# Nanobody variants against a putative uroporphyrin-III C-methyltransferase

Target, a bacterial putative uroporphyrin-III C-methyltransferase: MPIKIKRVYEKPSRDDGYRVLVDRLWPRGIKKEELKFSEWPKVICPSTELRKEFGHKPEKFGMFRTEYKKELKSAEAHDKLAELAERAQDGNVTLLYAARDEEINHAIVLKEVLDKL

Starting nanobody, numbered sequentially along the chain: QVQLQESGGGLVQPGGSLRLSCAASGFTFSKNVMYWVRQAPEKGLEWVSTISFSGRSKYYKDSVKGRFTVSRDNAKNTLYLQMNSLKPEDAAQYYCATDQDIDDGYLLYRGQGTQVTVSS

Predicted structure:
């Protein structure tokens, strides 16, 4: 099944399945008891250094995609990605993210990587 | 292979308008973020605009905000740049561009460009 992505601010749905928070920092404006998620695997979130270098600057998205994909090739990150891809064969997996731009963000890149596994 | 072909450039007076087009082929256009960049003689490439996959999000260099509008037609695999209130500093070769995955790498592709000249 293709990996799904969804902003953390949208209402949970039964169709979300396994809900994975993929922001390194806790989403602004949400209390920890109010967000339903199954896992928060920081090893597949963009590094703090890369997140700061990107700075949500749309002209840097190509650089960000390339560097983030390199980070995702580490053994620990790859193992987590393989586990999530296997779960997606058995049911829905939804990546949760906070970024405003639903098409220029790290969750889009992560979905690209996962859908090819 | 990726092909991008810009058109619509020309000579206009200050304050004039032009609409650039970029025909795309050889990749899934609707899954790619698209860019406009430009280059004046003896200068480096300058980012102008970015547009998301669906066209829902549009971003502009500060000096062109309010004057330029980027858009796309995913059914026609075409990217557009509407340029209004053109200034001499906007004169440049304009390129559309996109990021493309290859194996473990990444390449930025652009077309041959189209010339925009602004003169009084």
């Amino acid at each position: 099944m293709p990996i799904k992505i969804k902003r953390v601010y949208e209402k949970p749905s039964r169709d979300d399945g396994y809900r994975v928070l993929v922001d390194r920092l806790w989403p602004r404006g949400i209390k920890k008891e109010e967000l339903k998620f199954s896992e928060w695997p920081k090893v597949i979130c963009p590094s703090t250094e890369l997140r700061k270098e990107f700075g949500h600057k749309p002209e840097k998205f190509g650089m960000f995609r390339t560097e983030y994909k390199k980070e995702l090739k580490s053994a620990e990150a790859h193992d987590k990605l393989a586990e999530l891809a296997e779960r997606a064969q058995d049911g829905n997996v939804t990546l949760l993210y906070a970024a405003r731009d639903e098409e220029i963000n790290h969750a889009i890149v992560l979905k690209e990587v996962l859908d090819k596994l | 292979q990726v092909q991008l072909q810009e058109s619509g450039g020309g000579l206009v007076q200050p304050g004039g308008s032009l609409r650039l087009s970029c025909a795309a082929s050889g990749f899934t256009f609707s899954k790619n973020v698209m860019y406009w960049v430009r280059q004046a003689p003896e200068k480096g490439l300058e980012w102008v605009s970015t547009i998301s996959f669906s066209g829902r999000s549009k971003y502009y260099k500060d000096s062109v905000k309010g004057r330029f509008t980027v858009s796309r037609d995913n059914a026609k695999n075409t990217l557009y740049l509407q340029m209004n209130s053109l200034k001499p500093e906007d004169a440049a070769q304009y390129y559309c561009a996109t990021d493309q995955d290859i194996d473990d790498g990444y390449l930025l592709y652009r077309g041959q460009g189209t010339q925009v000249t602004v003169s009084s």

All structures and binding effects here are model predictions, and experiments might show something different.

## Trial 1

Q: Binder Asp101, in CDR3, forms salt bridges with target Arg65 and Lys69 but also lies near the like-charged target Glu112. What does Asp101Trp do?

A: The modelled interface deteriorates, so the starting design remains the parent sequence. The variant cannot be placed reliably on the target. Losing the salt bridges probably costs more than relieving the repulsion gains.

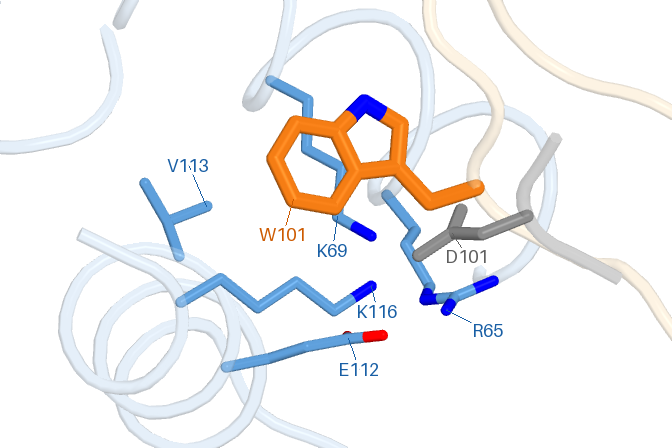
Asp101Trp near target Arg65, Lys69 and Glu112, with the old side chain gray, the new one orange and target residues blue. Throughout, dashed lines are the polar contacts of just the one model drawn; the description keeps to bonds found in a majority of the models.

## Trial 2

Q: In CDR2, binder Tyr59 rests against target Pro58, Asp101 and Ile104 and hydrogen-bonds to that aspartate. How does Tyr59Thr fare?

A: It is expected to reduce affinity greatly and is dropped. No dependable bound structure emerges. Threonine keeps a hydroxyl, but is probably too short to reach the aspartate or cover the same surface.

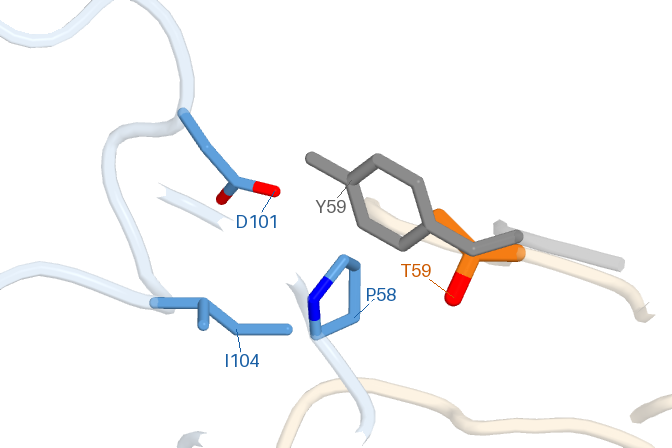
Tyr59Thr beside target Pro58, Asp101 and Ile104.

## Trial 3

Q: What if Tyr59Val replaces the same ring, with its contacts to target Pro58, Asp101 and Ile104, with a nonpolar side chain?

A: The modelled interface deteriorates sharply, and Tyr59 stays. Valine's contacts are uncertain. Since a polar and a nonpolar residue of similar size both do poorly, the position seems to need tyrosine's reach, ring surface or both.

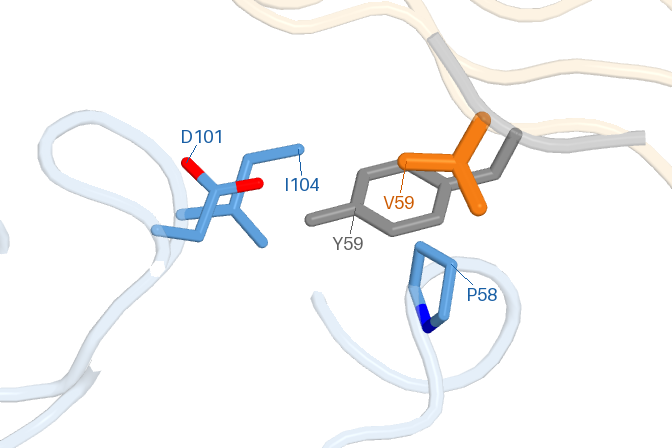
Tyr59Val beside target Pro58, Asp101 and Ile104.

## Trial 4

Q: Binder Ser57, in CDR2, hydrogen-bonds to target Asp101, while binder Asp104, in CDR3, has no stable contact. What follows from Ser57Lys with Asp104Ser?

A: The pair is expected to reduce affinity and is not kept. The binding geometry is unresolved. Lysine could attract an aspartate, but may be too long to replace serine's close hydrogen bond; neither mutation is tested alone.

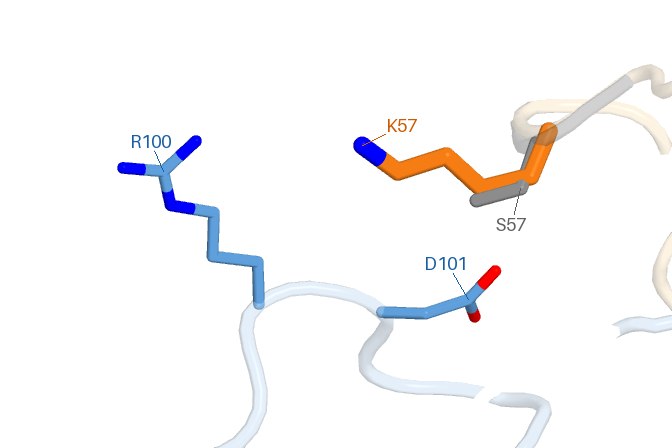
Ser57Lys with target Arg100 and Asp101.

## Trial 5

Q: In the binder's CDR2, Phe53 lies against target Glu103 and Ile108, with a backbone hydrogen bond to Glu103, and Arg56 forms a salt bridge with target Glu102. What comes of Phe53Val plus Arg56His?

A: The modelled interface deteriorates, leaving the parent sequence unchanged. The model gives no trustworthy placement. Less nonpolar surface at position 53, less positive charge at 56, or both could be responsible.

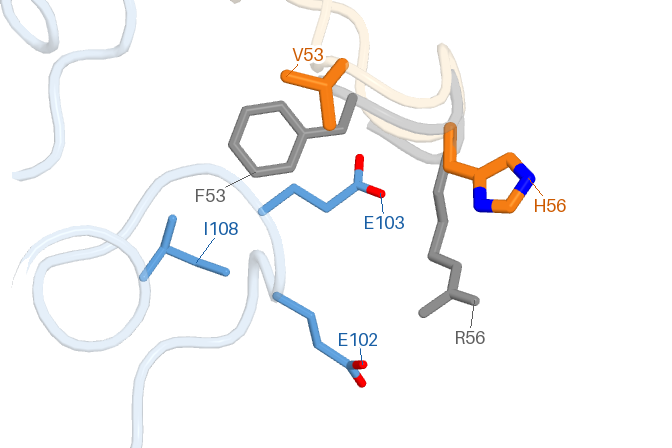
Phe53Val and Arg56His with target Glu102, Glu103 and Ile108.

## Trial 6

Q: Arg56Lys changes the binder residue that pairs with target Glu102, and Asp104Gln changes a CDR3 residue without a lasting contact. How do they do together?

A: The modelled interface improves, and both mutations enter the parent sequence. Lys56 only grazes target Glu103 and Gln104 finds no regular partner, so the contacts do not explain the gain. Removing a negative charge might suit this largely acidic site, but neither mutation can be credited separately.

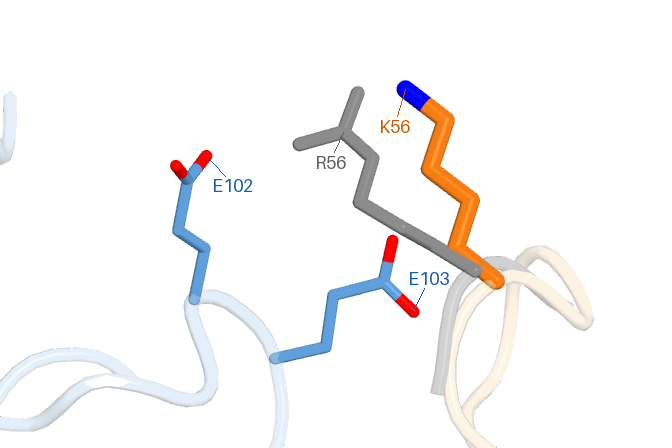
Arg56Lys with target Glu102 and Glu103.

## Trial 7

Q: Binder Phe53 contacts target Glu103 and Ile108, and binder Ser57 hydrogen-bonds to target Asp101. What is the effect of Phe53Asn with Ser57Arg?

A: A large loss of affinity is predicted, and the pair is discarded. The new contacts cannot be assigned. Asparagine offers isoleucine little nonpolar surface, and arginine, like lysine earlier, may be too long for position 57.

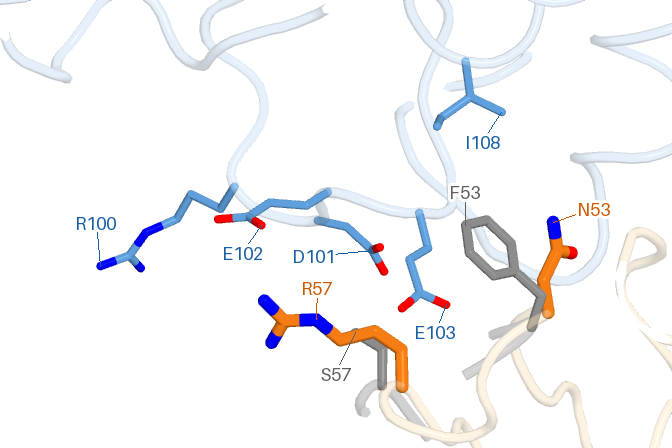
Phe53Asn and Ser57Arg with target Asp101, Glu102, Glu103 and Ile108.

## Trial 8

Q: Binder Gly105, in CDR3, only brushes target Thr66. What happens when Gly105Gln adds a side chain?

A: The modelled interface is about as good as before, and the parent sequence keeps glycine. Gln105 likewise just skims Thr66, while a salt bridge that the parent sequence makes between binder Asp99 and target Arg65 disappears. Position 105 appears to have room to spare, and that bridge may matter little.

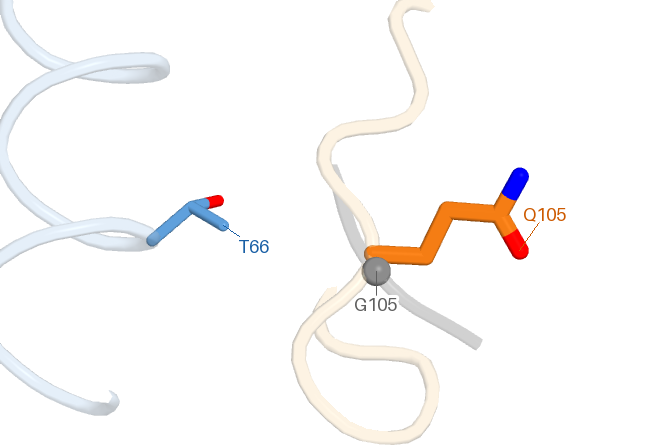
Gly105Gln beside target Thr66.

## Trial 9

Q: Binder Ser52, in CDR2, hydrogen-bonds to target Glu103 and nestles against it and Ile104; binder Ile102, in CDR3, grazes target Thr66. How do Ser52Thr and Ile102Leu fare?

A: Together they are expected to reduce affinity, so neither is retained. Thr52 preserves serine's contacts, and Leu102 has no consistent contact. These small differences do not clearly explain the result, though threonine's extra methyl might crowd a snug site.

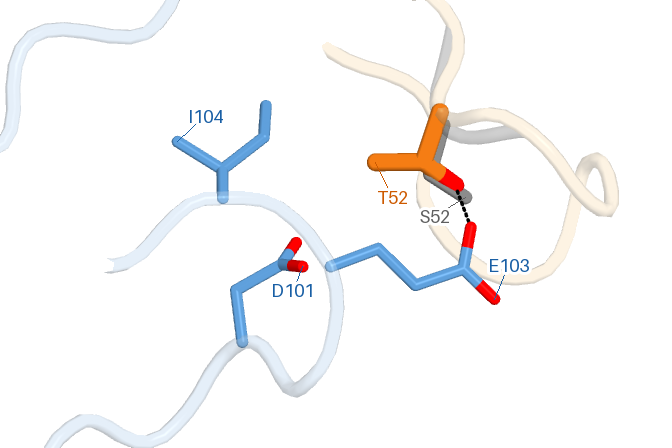
Ser52Thr with target Asp101, Glu103 and Ile104.

## Trial 10

Q: The binder's CDR2 residues Ser52 and Ser54 both hydrogen-bond to target Glu103, Ser54 through backbone and side chain alike. What do Ser52Tyr and Ser54Arg do?

A: The modelled interface deteriorates severely, and both serines stay. No reliable arrangement is predicted. Small hydroxyl side chains probably let the loop wrap closely around the glutamate, which bulky replacements could prevent even when one has a complementary charge.

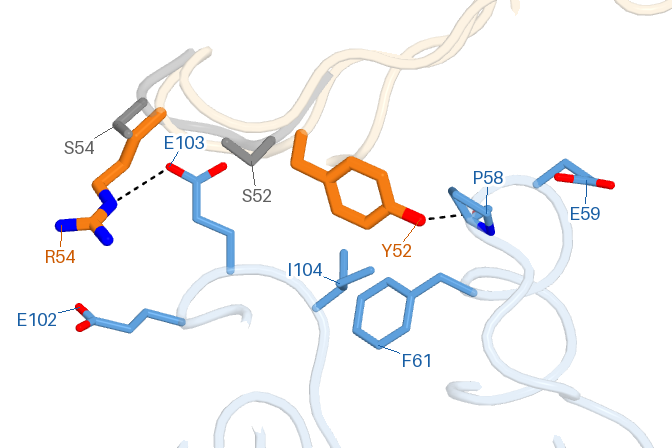
Ser52Tyr and Ser54Arg with target residues including Phe61, Glu102, Glu103 and Ile104.

## Trial 11

Q: Binder Lys56 makes only marginal contact with target Glu103. What does Lys56His do on its own?

A: It is expected to reduce affinity, so lysine remains. His56 touches Glu103 just as lightly, leaving direct contacts no guide. Histidine is mostly neutral, whereas lysine and arginine are positive, so attraction to target Glu102 and Glu103 may weaken.

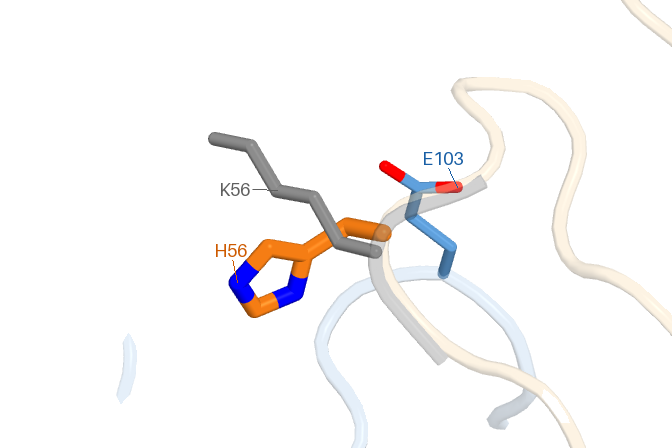
Lys56His beside target Glu103.

## Trial 12

Q: Binder Tyr35, in CDR1, hydrogen-bonds to the backbone of target Gly62, and binder Ser54 to target Glu103. What results from Tyr35Met with Ser54Asn?

A: Predicted affinity falls steeply, and the parent sequence stands. The bound position is uncertain. Methionine lacks tyrosine's hydroxyl and asparagine may not fit against the glutamate, but this trial alone cannot divide the blame.

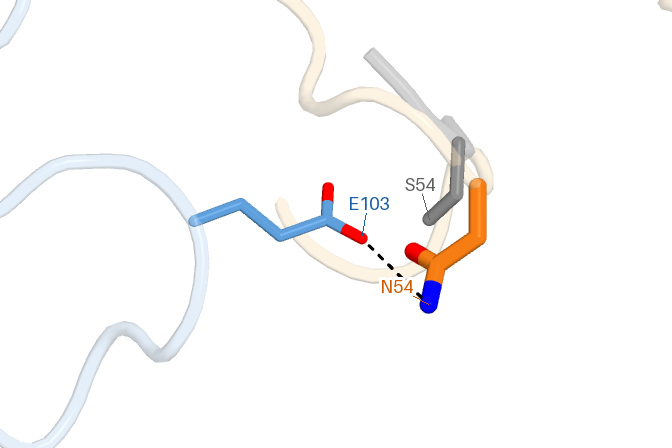
Ser54Asn beside target Glu103.

## Trial 13

Q: What about Tyr35Met alone, which replaces the binder's hydrogen-bond partner for target Gly62?

A: The modelled interface deteriorates, though less than with the pair, and Tyr35 is kept. Met35 only brushes target Glu59, so the missing bond to Gly62 is a likely cause. The comparison suggests that Ser54Asn adds its own cost in trial 12.

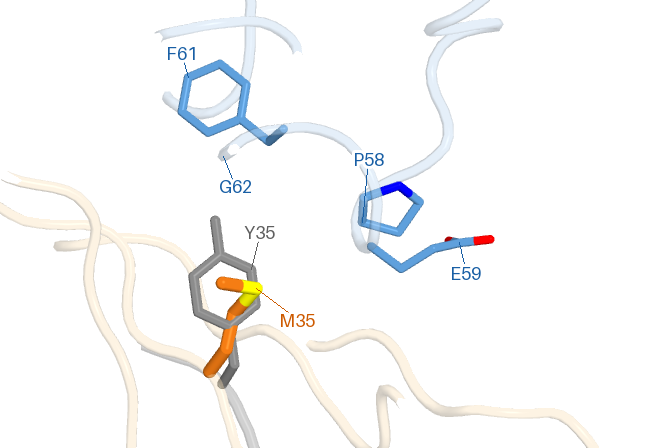
Tyr35Met with target Pro58, Glu59, Phe61 and Gly62.

## Trial 14

Q: Binder Val33, in CDR1, sits against target Phe61 and Ile104, and binder Tyr106, in CDR3, lies along target Gly62, Met63 and Thr66. How does Val33Leu with Tyr106Trp turn out?

A: This pair is expected to reduce affinity greatly and is set aside. The model settles on no clear complex. Both mutations enlarge residues already in close contact, so either might overfill its space against the target helix.

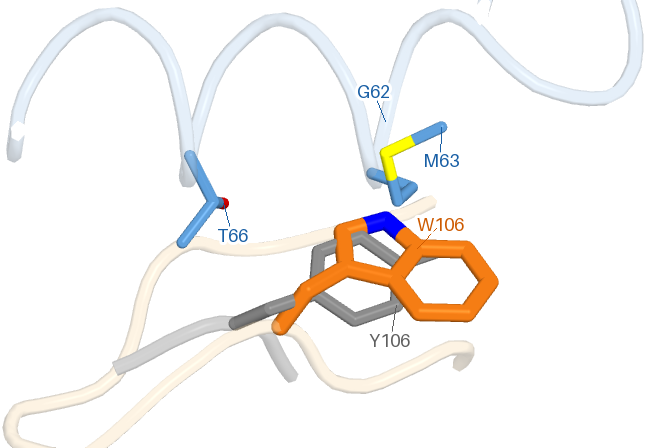
Tyr106Trp with target Gly62, Met63 and Thr66.

## Trial 15

Q: Binder Ser54 hydrogen-bonds to target Glu103, while binder Ile102 scarcely reaches target Thr66. What do Ser54Asn and Ile102Tyr bring?

A: The modelled interface deteriorates markedly, and neither is carried forward. Their contacts cannot be read with confidence. A second large loss involving Ser54Asn points to a need for serine there, although the bulkier Tyr102 may contribute.

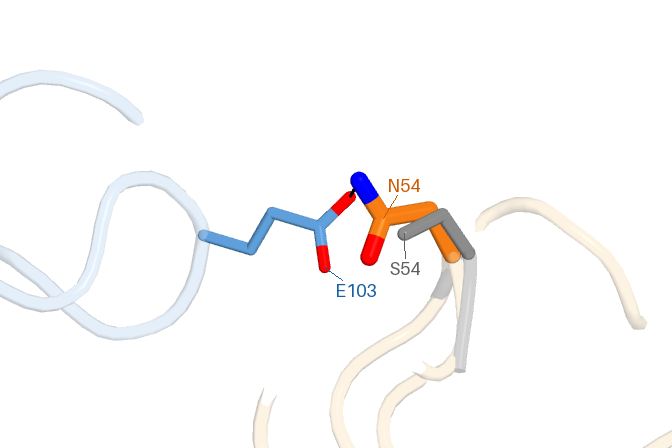
Ser54Asn next to target Glu103.

## Trial 16

Q: In the binder's CDR3, Gly105 lightly touches target Thr66 and Leu107 has no persistent contact. What is the effect of Gly105Lys with Leu107His?

A: The pair is expected to enhance affinity and joins the parent sequence. Lys105 still only skims Thr66, and His107 has no stable partner. Elsewhere, binder Gln104 now rests against target Lys73, and binder Asp101 is no longer close to target Glu112. The benefit may therefore come from a shift in the loop, caused by either mutation or both.

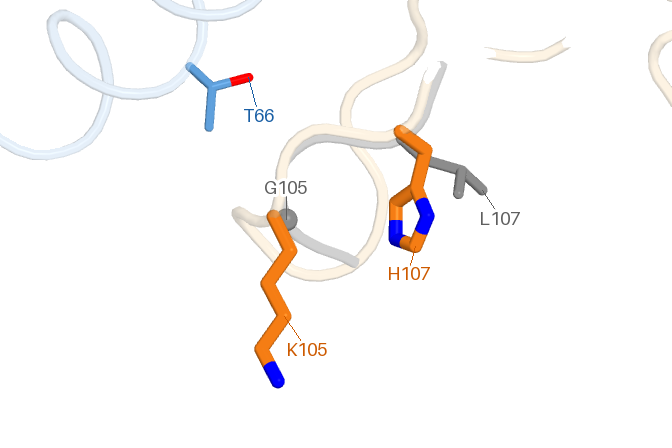
Gly105Lys and Leu107His with target Thr66.

## Trial 17

Q: Binder Ser52 contacts target Glu103 and Ile104, and binder Tyr106 covers target Gly62, Met63 and Thr66. What happens with Ser52Met plus Tyr106Trp?

A: The modelled interface deteriorates sharply, so the parent sequence is unchanged. No credible placement is found. Every variant enlarging either position has fared poorly, which suggests crowding, although each carries a second mutation.

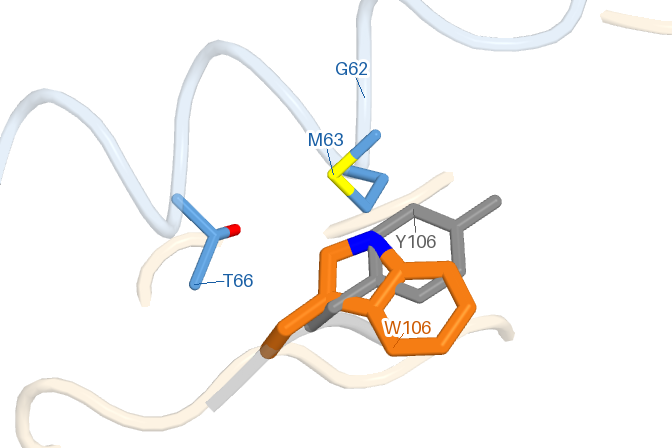
Tyr106Trp beside target Gly62, Met63 and Thr66.

## Trial 18

Q: Binder Asp99, in CDR3, lies against target Gly62. What does Asp99Ser do?

A: The modelled interface improves, and the mutation is kept. Ser99 makes only slight contact with Gly62, while binder Asp101 now also leans on target Thr66. A smaller, neutral residue may avoid the cost of partly burying a charge and let the loop settle against the helix.

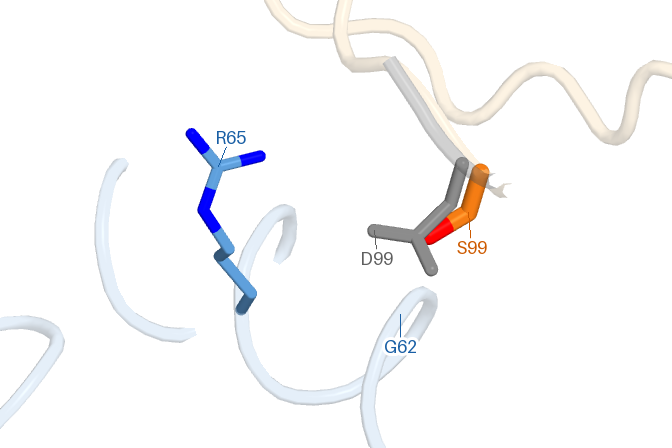
Asp99Ser with target Gly62 and Arg65.

## The resulting design and the target's preferences

The best design overall carries Arg56Lys, Asp99Ser, Asp104Gln, Gly105Lys and Leu107His. Its modelled interface is greatly improved over the start and is predicted with confidence.

Its sequence: QVQLQESGGGLVQPGGSLRLSCAASGFTFSKNVMYWVRQAPEKGLEWVSTISFSGKSKYYKDSVKGRFTVSRDNAKNTLYLQMNSLKPEDAAQYYCATSQDIDQKYHLYRGQGTQVTVSS

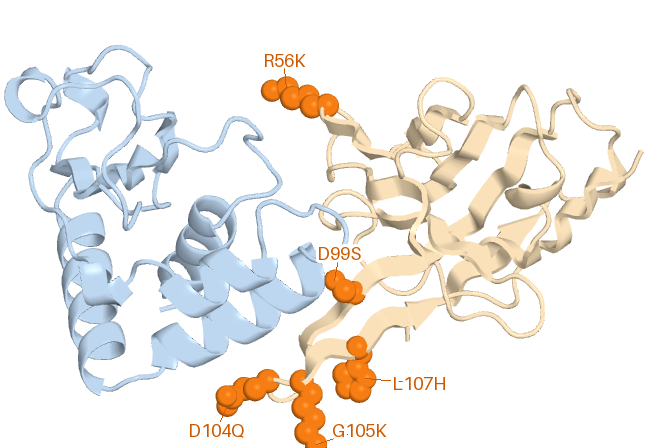
The whole final complex, with the target pale blue, the binder pale orange and side chains that differ from the start as orange spheres.

Against the target's acidic loop, the predictions favor small hydrogen-bonding residues in CDR2: Ser52 and Ser54 for target Glu103, and Ser57 for target Asp101. They also favor a positive charge at binder position 56, where lysine forms a salt bridge with target Glu102 in the final model. Aromatic residues flank these bonds, with binder Phe53 against target Ile108, and binder Tyr59 covering target Pro58 and Ile104 while bonding to target Asp101. Binder Trp47 and Thr50, never varied, meet target Glu59 and Pro58 respectively.

Along the target's helix, the predictions favor compact, nonpolar Val33 against target Phe61, the Tyr35 hydroxyl at the backbone of target Gly62, and the Tyr106 ring over target Gly62, Met63 and Thr66. Binder Asp101 supplies a negative charge for target Arg65 and Lys69, and binder Gln104 contacts target Lys70 and Lys73.

The predicted gains all involve CDR3 positions with little or no contact beforehand, and each makes the binder's net charge more positive. Charge alone does not appear sufficient, since variants with lysine or arginine in place of a CDR2 serine fare poorly. The predictions argue against enlarging those serines or the closely fitted Val33 and Tyr106, removing the rings at binder positions 35, 53 and 59, or giving up the salt bridges of binder Asp101.